# Side-chain swaps in a nanobody against a recombinase zinc beta ribbon protein

A glutamate on a target helix stood out in the starting complex, where it was hydrogen-bonded to both the nanobody's CDR3 loop and a framework tryptophan. The target was a recombinase zinc beta ribbon domain-containing protein from Micromonosporaceae. All structures and binding effects reported here were computed, and none was measured.

Target sequence: MTTGMDVSASRGEAVTMDFPIVKRATPGRYLLRGLLSCGPCDELVIPSFSSSGRRYYGCPRRQCPRPWIPAEQTEQAVWAHVAATYAEATRDVPQDQRQALLAAVLARVSIGVRVADLHYQWR

Starting nanobody sequence: EVQLVESGGGLVQPGGSLTLSCAASGFISSILLMAWYRQAPGKKRELVAFISSGGGTNYMDSVKGRFTISRDNAKNSVYLQMNSLRAEDTAVYYCAAIAPGSPSLSWGQGTLVTVSS

In silico complex, binder last:
């Protein structure tokens, strides 16, 4: 069971009312679905969104101490990195087709304890 | 180095159909993704469709429902079935491939499709 309980230590009153609702997530809106894993737990993370509608990824491991992974920021970072590696192929890919390209060139992206710690396993 | 050869282009009337083929040299397991691009005269080259090694497909909005990309691994070939063709589909169509770790695509020579009455 993944929670964002550590988020309250990082910031804000709104965060305490903002928790993931996994079963209501729309998988098509999640660029890294099936690709992003929690590094420490070695588990694929699950798309989710908060009660306010912000998109997150969460580790399904019950004992995982990590905060919720902000989806938009993480997705932007992964796309930018892949676009630097496959510049010509990514140039003309519409945003709604990016997931298929990522799945074609990445086996997995592992996120470490810190949100910025992304590790790429290329195909 | 993968080599790509397109075929199947030609003249077709609006509403017609055409199948493009792209034959790849070598074993296609080294190809992560194969794609069709097109370039109309005086226009920027644009992505039309792609298919991954696992069979996942994607299309630009203007061709969804009309074009189908498919892959035959036994023949090292990719196909683009084009139905309900329109004048704006007139272009040179290029097959392209993504190899691991390369920022550049491998390109075929192109095949001309003309949609005209």
């Amino acid at each position: 069971m993944t929670t964002g309980m550590d988020v309250s230590a990082s910031r804000g009153e709104a965060v305490t009312m903002d928790f993931p609702i996994v079963k209501r997530a729309t998988p098509g809106r999640y660029l890294l679905r099936g690709l992003l894993s929690c590094g420490p737990c070695d588990e694929l993370v699950i798309p989710s969104f908060s009660s306010s509608g912000r998109r997150y990824y969460g580790c399904p491991r019950r004992q995982c101490p990590r905060p919720w992974i902000p989806a938009e920021q993480t997705e932007q970072a992964v796309w930018a990195h892949v676009a630097a590696t496959y510049a010509e192929a990514t140039r003309d890919v519409p945003q709604d087709q990016r997931q298929a390209l990522l799945a074609a060139v990445l086996a997995r992206v592992s996120i470490g304890v810190r949100v910025a710690d992304l590790h790429y396993q290329w195909r | 180095e993968v080599q790509l050869v397109e075929s199947g282009g030609g003249l077709v009337q609006p509403g017609g159909s055409l199948t493009l083929s792209c034959a790849a040299s070598g074993f296609i397991s080294s190809i992560l993704l194969m794609a069709w691009y097109r370039q109309a005269p005086g226009k920027k080259r644009e992505l039309v469709a792609f298919i991954s090694s696992g069979g996942g497909t994607n299309y630009m909005d203007s061709v969804k429902g009309r074009f189908t990309i498919s892959r035959d691994n036994a023949k090292n070939s990719v196909y683009l079935q084009m139905n309900s063709l329109r004048a704006e589909d007139t272009a040179v169509y290029y097959c392209a491939a993504i190899a691991p770790g390369s920022p550049s695509l491998s390109w075929g020579q192109g095949t001309l499709v003309t949609v005209s009455s």

Residues were numbered sequentially along each chain, not by an antibody scheme. Each design was made from the running best, initially the starting nanobody, and its swaps were carried forward only where stated.

Design 1. Asparagine was put in place of Pro103, a CDR3 residue whose backbone hydrogen-bonded to that of target Glu88. The variant showed unchanged predicted binding. Asn103 bonded instead to the backbone of target Thr85 and lay against Thr85 and Tyr86, apparently an even trade.

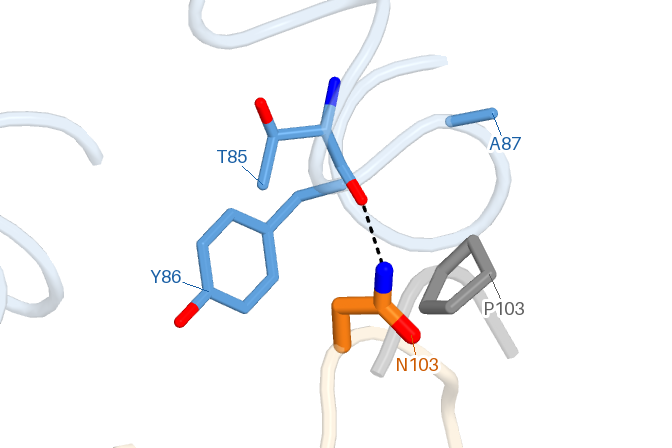
Asparagine (orange) in place of Pro103 (gray), with target Thr85, Tyr86 and Ala87 in blue. Only one of the repeated predictions is pictured each time, with dashes for its possible hydrogen bonds; a bond that most other predictions lack is treated as absent in the text.

Design 2. Glutamate went in place of Pro103, the same backbone partner of target Glu88. The model suggested far lower affinity than before. No reliable bound arrangement emerged, but repulsion between the new carboxylate and Glu88 was a plausible cause.

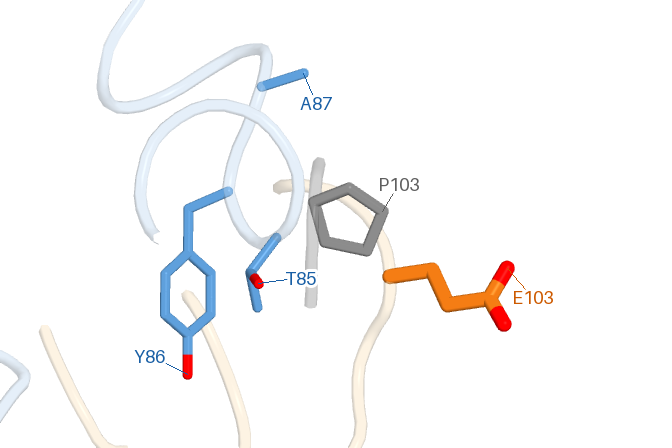
Glutamate in place of Pro103, with target Thr85, Tyr86 and Ala87.

Design 3. This design combined tyrosine in place of Leu33, which rested on target Ala104 from CDR1, with threonine in place of Ser102, which grazed target Thr85 and Tyr86 from CDR3. The variant and the running best were predicted to bind about equally. Tyr33 met target Leu101, and Thr102 grazed only Tyr86. Binder Ile98 lost its contact with target Ala89, and binder Trp107 its hydrogen bond to Glu88, perhaps offsetting the new packing.

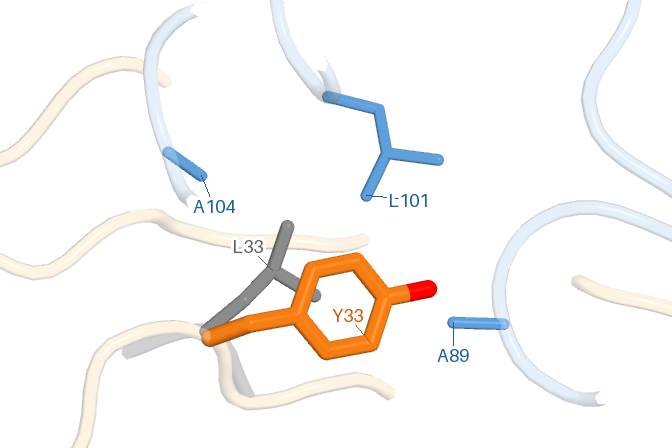
Tyrosine in place of Leu33, with target Ala89, Leu101 and Ala104.

Design 4. Aspartate was put in place of Leu32, a CDR1 residue lying against target Val105 and Arg123. The swap was predicted to make a much poorer binder than the running best. The nanobody could not be placed with confidence. Burying a charge beside valine probably cost more than any attraction to the arginine could repay.

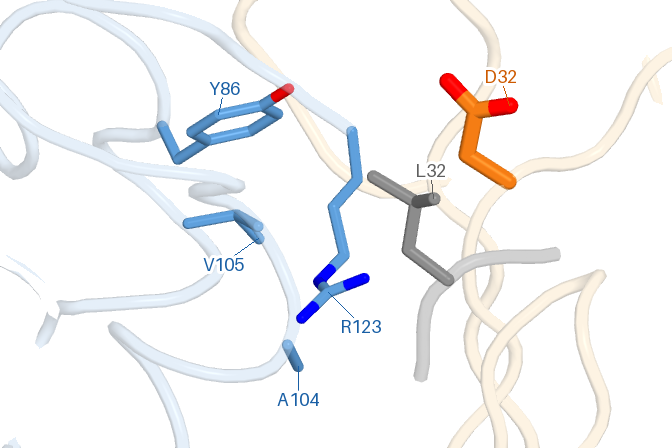
Aspartate in place of Leu32, with target Tyr86, Ala104, Val105 and Arg123.

Design 5. Glycine in place of Leu32 removed the side chain that met target Val105 and Arg123. The computed result was a large loss of binding, again without a dependable structure. Since glycine adds no charge, leucine's nonpolar bulk itself seemed to matter, although a more flexible loop may have contributed.

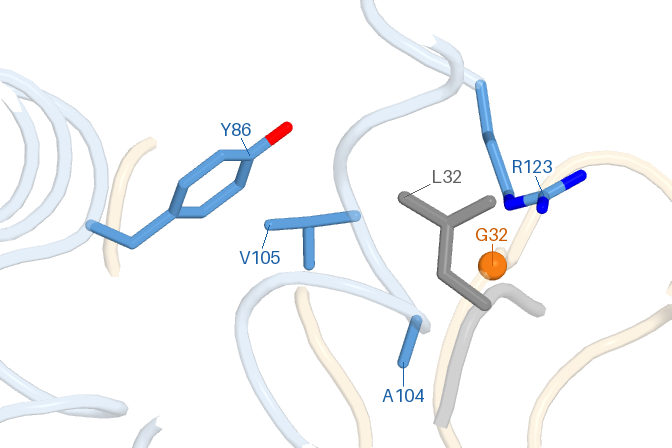
Glycine in place of Leu32, with target Tyr86, Ala104, Val105 and Arg123.

Design 6. Lysine went in place of Ser104, a CDR3 residue in marginal contact with target Glu88. The variant showed improved predicted binding and became the running best. Lys104 also only brushed Glu88, so the contacts did not explain the gain, though longer-range charge attraction was possible.

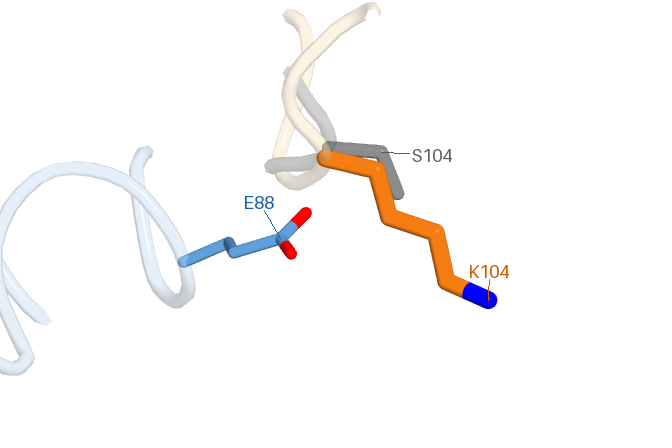
Lysine in place of Ser104, with target Glu88.

Design 7. Serine was put in place of Pro103, whose backbone bonded to that of target Glu88. The model left affinity about where it was. Ser103 kept the bond, which evidently did not require the proline ring, and binder Asn58 gained a hydrogen bond to target Gln97 without apparent benefit.

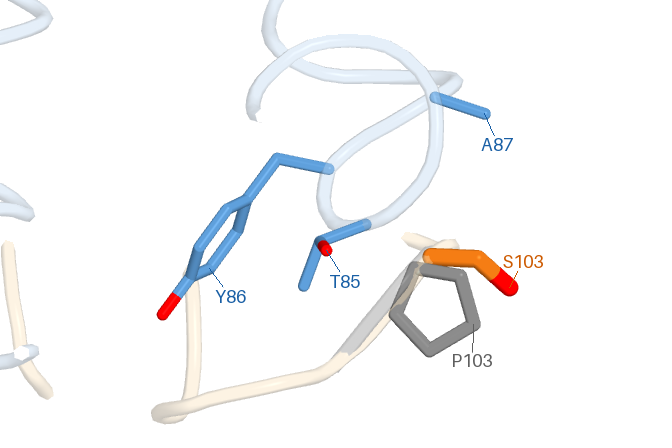
Serine in place of Pro103, with target Thr85, Tyr86 and Ala87.

Design 8. Tyrosine went in place of Ile98, a CDR3 residue nestled against target Tyr86 and Ala89. Compared with the running best, the variant was predicted to bind far more weakly. No trustworthy complex was obtained. The large ring may not have fitted the space that isoleucine occupied.

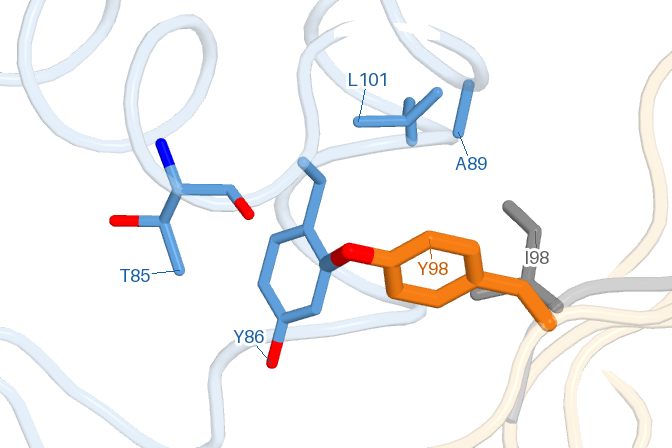
Tyrosine in place of Ile98, with target Thr85, Tyr86, Ala89 and Leu101.

Design 9. This design had leucine in place of Ile98, which contacted target Tyr86 and Ala89, and leucine in place of neighbouring Ala99, which skimmed Tyr86. The pair was predicted to make a better binder, and both swaps joined Lys104 in the running best. Each leucine kept its predecessor's contacts. A closer nonpolar fit was possible, but the contacts showed no cause, and neither swap could be credited alone.

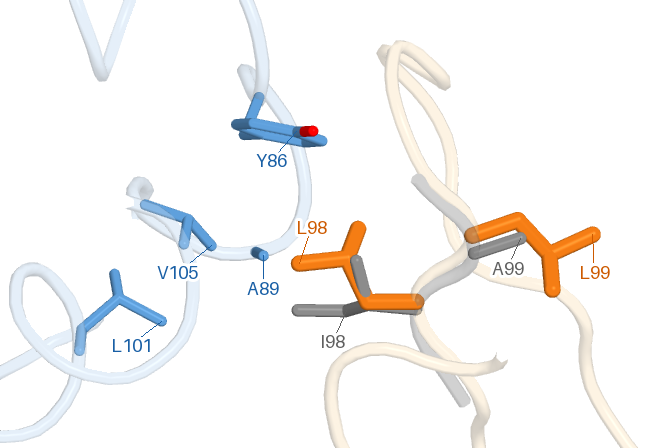
Leucines in place of Ile98 and Ala99, with target Tyr86, Ala89, Leu101 and Val105.

Design 10. Phenylalanine was put in place of Leu98, which sat against target Tyr86 and Ala89. The binding prediction was a large loss. Phe98 touched Ala89 and Leu101 but no longer rested on Tyr86, and binder Asn58 lost its packing against target Gln97. Together with the tyrosine result, this suggested that the site suited a branched aliphatic side chain better than an aromatic ring.

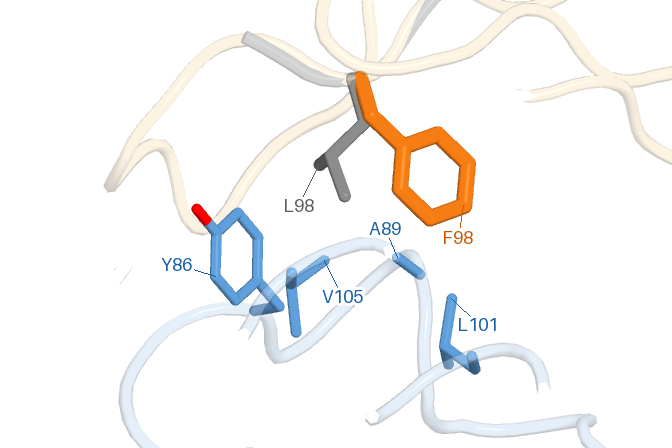
Phenylalanine in place of Leu98, with target Tyr86, Ala89, Leu101 and Val105.

Design 11. Threonine in place of Pro103 was paired with alanine in place of Leu105. Both original CDR3 residues made backbone hydrogen bonds to target Glu88, and Leu105 also pressed against Glu88 and Ala89. The variant showed greatly reduced predicted binding. Its position on the target was uncertain, and this design alone could not separate the two swaps.

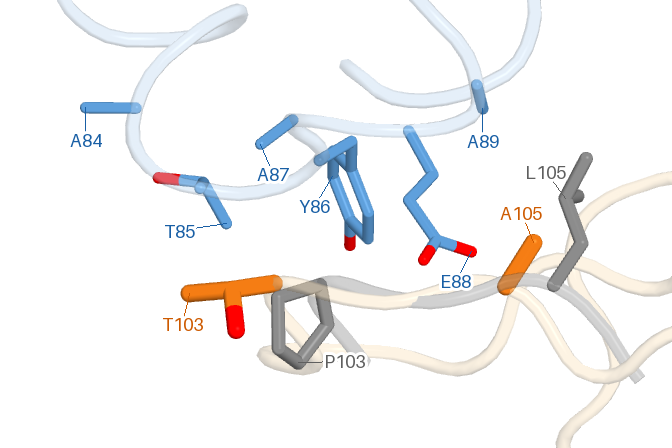
Threonine in place of Pro103 and alanine in place of Leu105, with target residues Ala84 through Ala89.

Design 12. Alanine alone went in place of Leu105, shortening the side chain that covered target Glu88 and Ala89. The model suggested far lower affinity. Ala105 kept the backbone hydrogen bond but lost the packing, while binder Leu47 gained contact with target Gln97. The leucine side chain therefore appeared important, and its removal could have accounted for the preceding result.

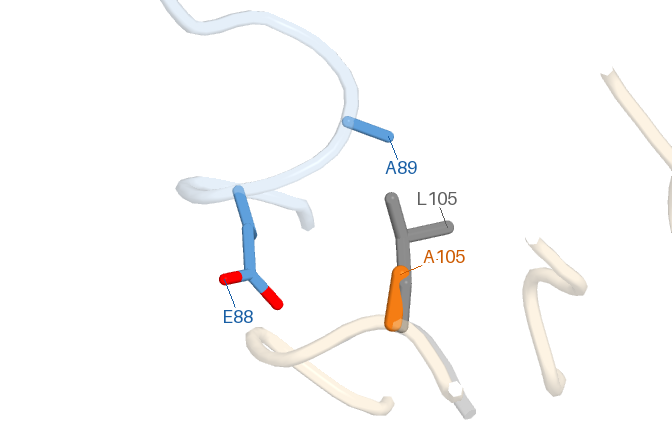
Alanine in place of Leu105, with target Glu88 and Ala89.

Design 13. Lysine was put in place of Pro103, the backbone partner of target Glu88. The variant was predicted to bind about as well as the running best. The backbone bond persisted. Tolerance of asparagine, serine and lysine here pointed to negative charge as the likely problem with glutamate.

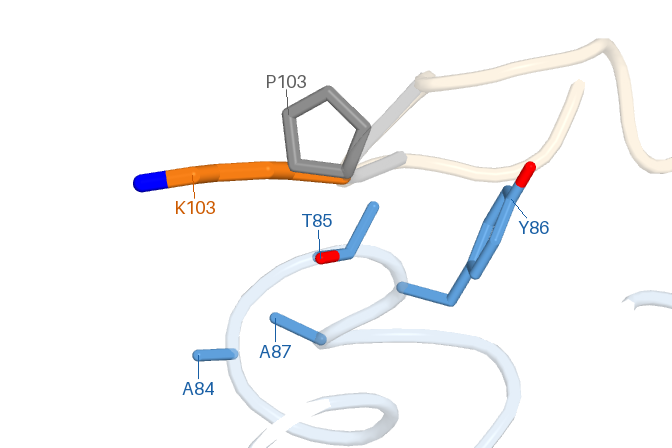
Lysine in place of Pro103, with target Ala84, Thr85, Tyr86 and Ala87.

Design 14. Histidine went in place of Lys104, which lightly touched target Glu88. The swap was predicted to leave binding essentially unchanged. His104 made similarly faint contact. Because histidine is mostly neutral, charge alone seemed an insufficient explanation for lysine's advantage over serine.

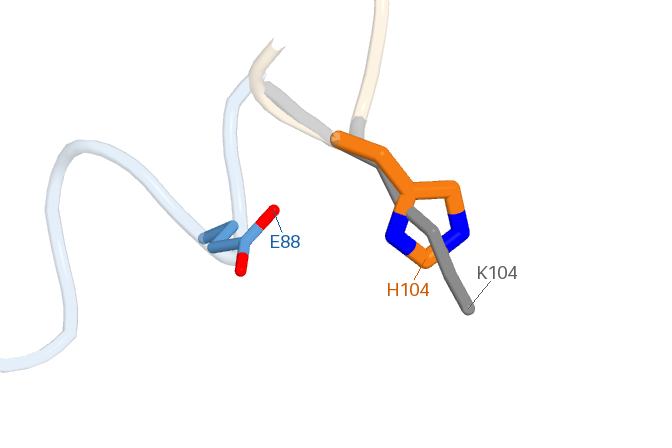
Histidine in place of Lys104, with target Glu88.

Design 15. This design had alanine in place of Leu99, which skimmed target Tyr86, and alanine in place of Leu105, which lay on target Glu88 and Ala89. The computed effect on binding was a large loss. Ala99 still skimmed Tyr86, whereas Ala105 retained only its backbone bond to Glu88. Binder Leu47 gained packing and a backbone hydrogen bond with target Gln97, and binder Lys104 settled against Glu88. These contacts apparently could not replace the Leu105 side chain, and the role of position 99 remained unresolved.

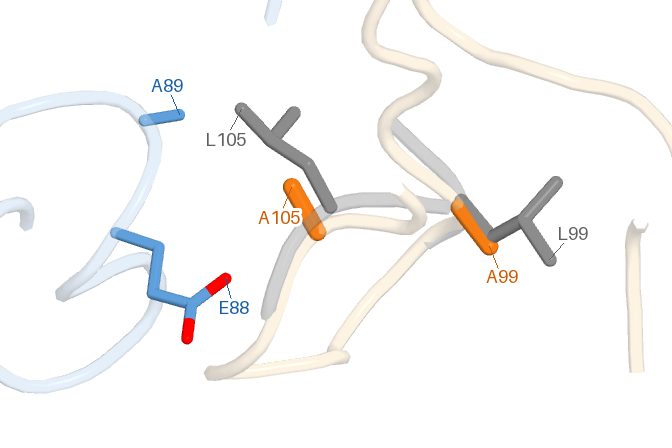
Alanines in place of Leu105 and Leu99, with target Glu88 and Ala89.

Design 16. Glutamate in place of Leu98, which contacted target Tyr86 and Ala89, accompanied arginine in place of Pro100, a CDR3 residue grazing Tyr86. The variant showed sharply reduced predicted binding. Glu98 kept only the Tyr86 contact, while Arg100 lay along target Arg123 and hydrogen-bonded to its backbone. Either a charge on the nonpolar patch or the loss of proline's rigidity could have been responsible.

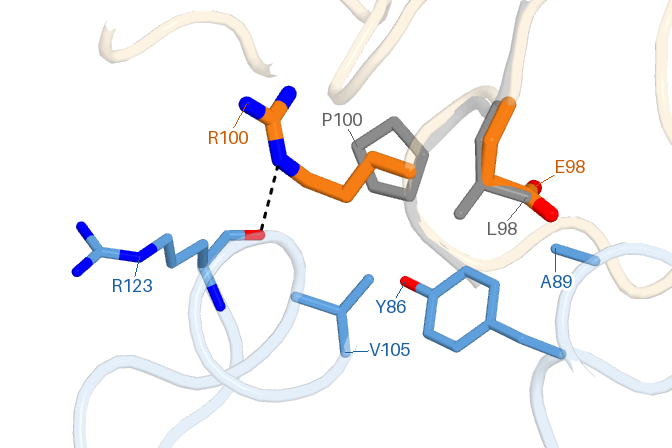
Glutamate in place of Leu98 and arginine in place of Pro100, with target Tyr86, Ala89, Val105 and Arg123.

Design 17. Valine was put in place of Asn58, a CDR2 residue touching target Gln97 and Ala100. The model suggested higher affinity, and this design became the running best. Val58 rested on Gln97 alone. In the binder framework, Leu47 gained packing and a backbone hydrogen bond with target Asp92, Asp61 was no longer close to the like-charged target Asp96, and Trp107 lost its hydrogen bond to Glu88. The gain may have reflected this wider resettling more than valine's own contact.

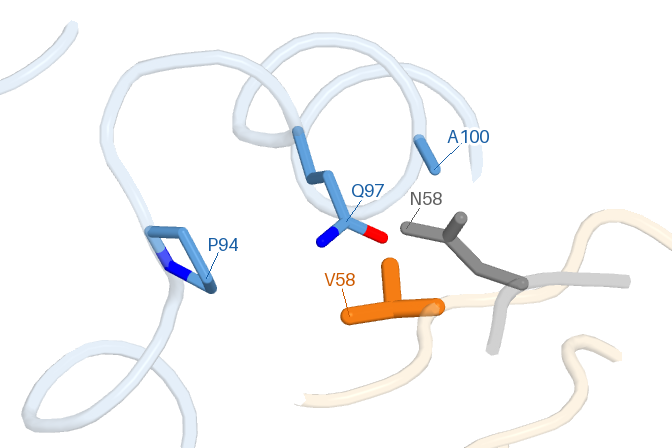
Valine in place of Asn58, with target Pro94, Gln97 and Ala100.

Design 18. Histidine in place of Leu33, by then only brushing target Leu101 and Ala104, was combined with methionine in place of Phe50, a CDR2 residue seated on target Ala100 and Leu101. The variant was predicted to bind far more weakly than the running best. His33 grazed Ala89 and Leu101, and Met50 kept only Leu101. Binder Tyr59 lost its backbone bond to target Gln97, and binder Asp61 again approached target Asp96, although binder Lys64 formed a salt bridge with Asp96. Reduced nonpolar coverage of the helix was a plausible cause, but neither swap was tested alone.

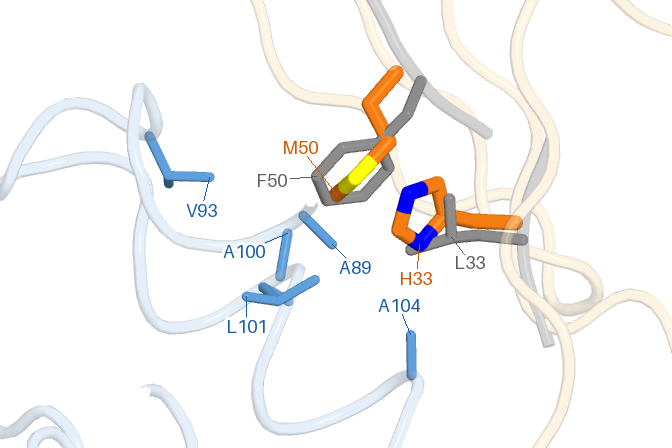
Methionine in place of Phe50 and histidine in place of Leu33, with target Ala89, Val93, Ala100, Leu101 and Ala104.

Design 17 was the best overall, carrying Val58, Leu98, Leu99 and Lys104. It was predicted to bind far better than the starting nanobody, and its interface was modelled with confidence.

Final sequence: EVQLVESGGGLVQPGGSLTLSCAASGFISSILLMAWYRQAPGKKRELVAFISSGGGTVYMDSVKGRFTISRDNAKNSVYLQMNSLRAEDTAVYYCAALLPGSPKLSWGQGTLVTVSS

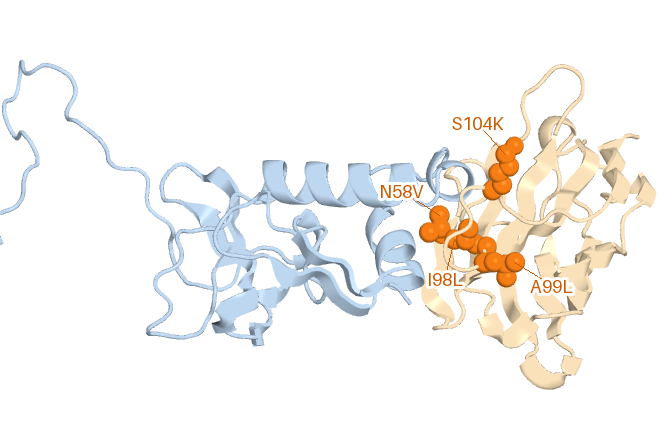
The final complex, with the target in pale blue, the binder in pale orange and the side chains that differ from the start as orange spheres.

Overall, the predictions favored aliphatic side chains at three binder positions: leucine at 32 against target Arg123, leucine or isoleucine at 98 against target Tyr86 and Ala89, and leucine at 105 against target Glu88. In CDR2 they preferred valine to asparagine at 58, beside target Gln97, and less directly supported keeping Phe50 on target Ala100 and Leu101. Binder position 103 bonded through its backbone in the best design and accepted proline, asparagine, serine or lysine, while lysine or histidine suited 104. The predictions argued against aspartate or glycine at binder position 32, aromatic rings and possibly glutamate at 98, negative charge at 103, and trimming Leu105 to alanine.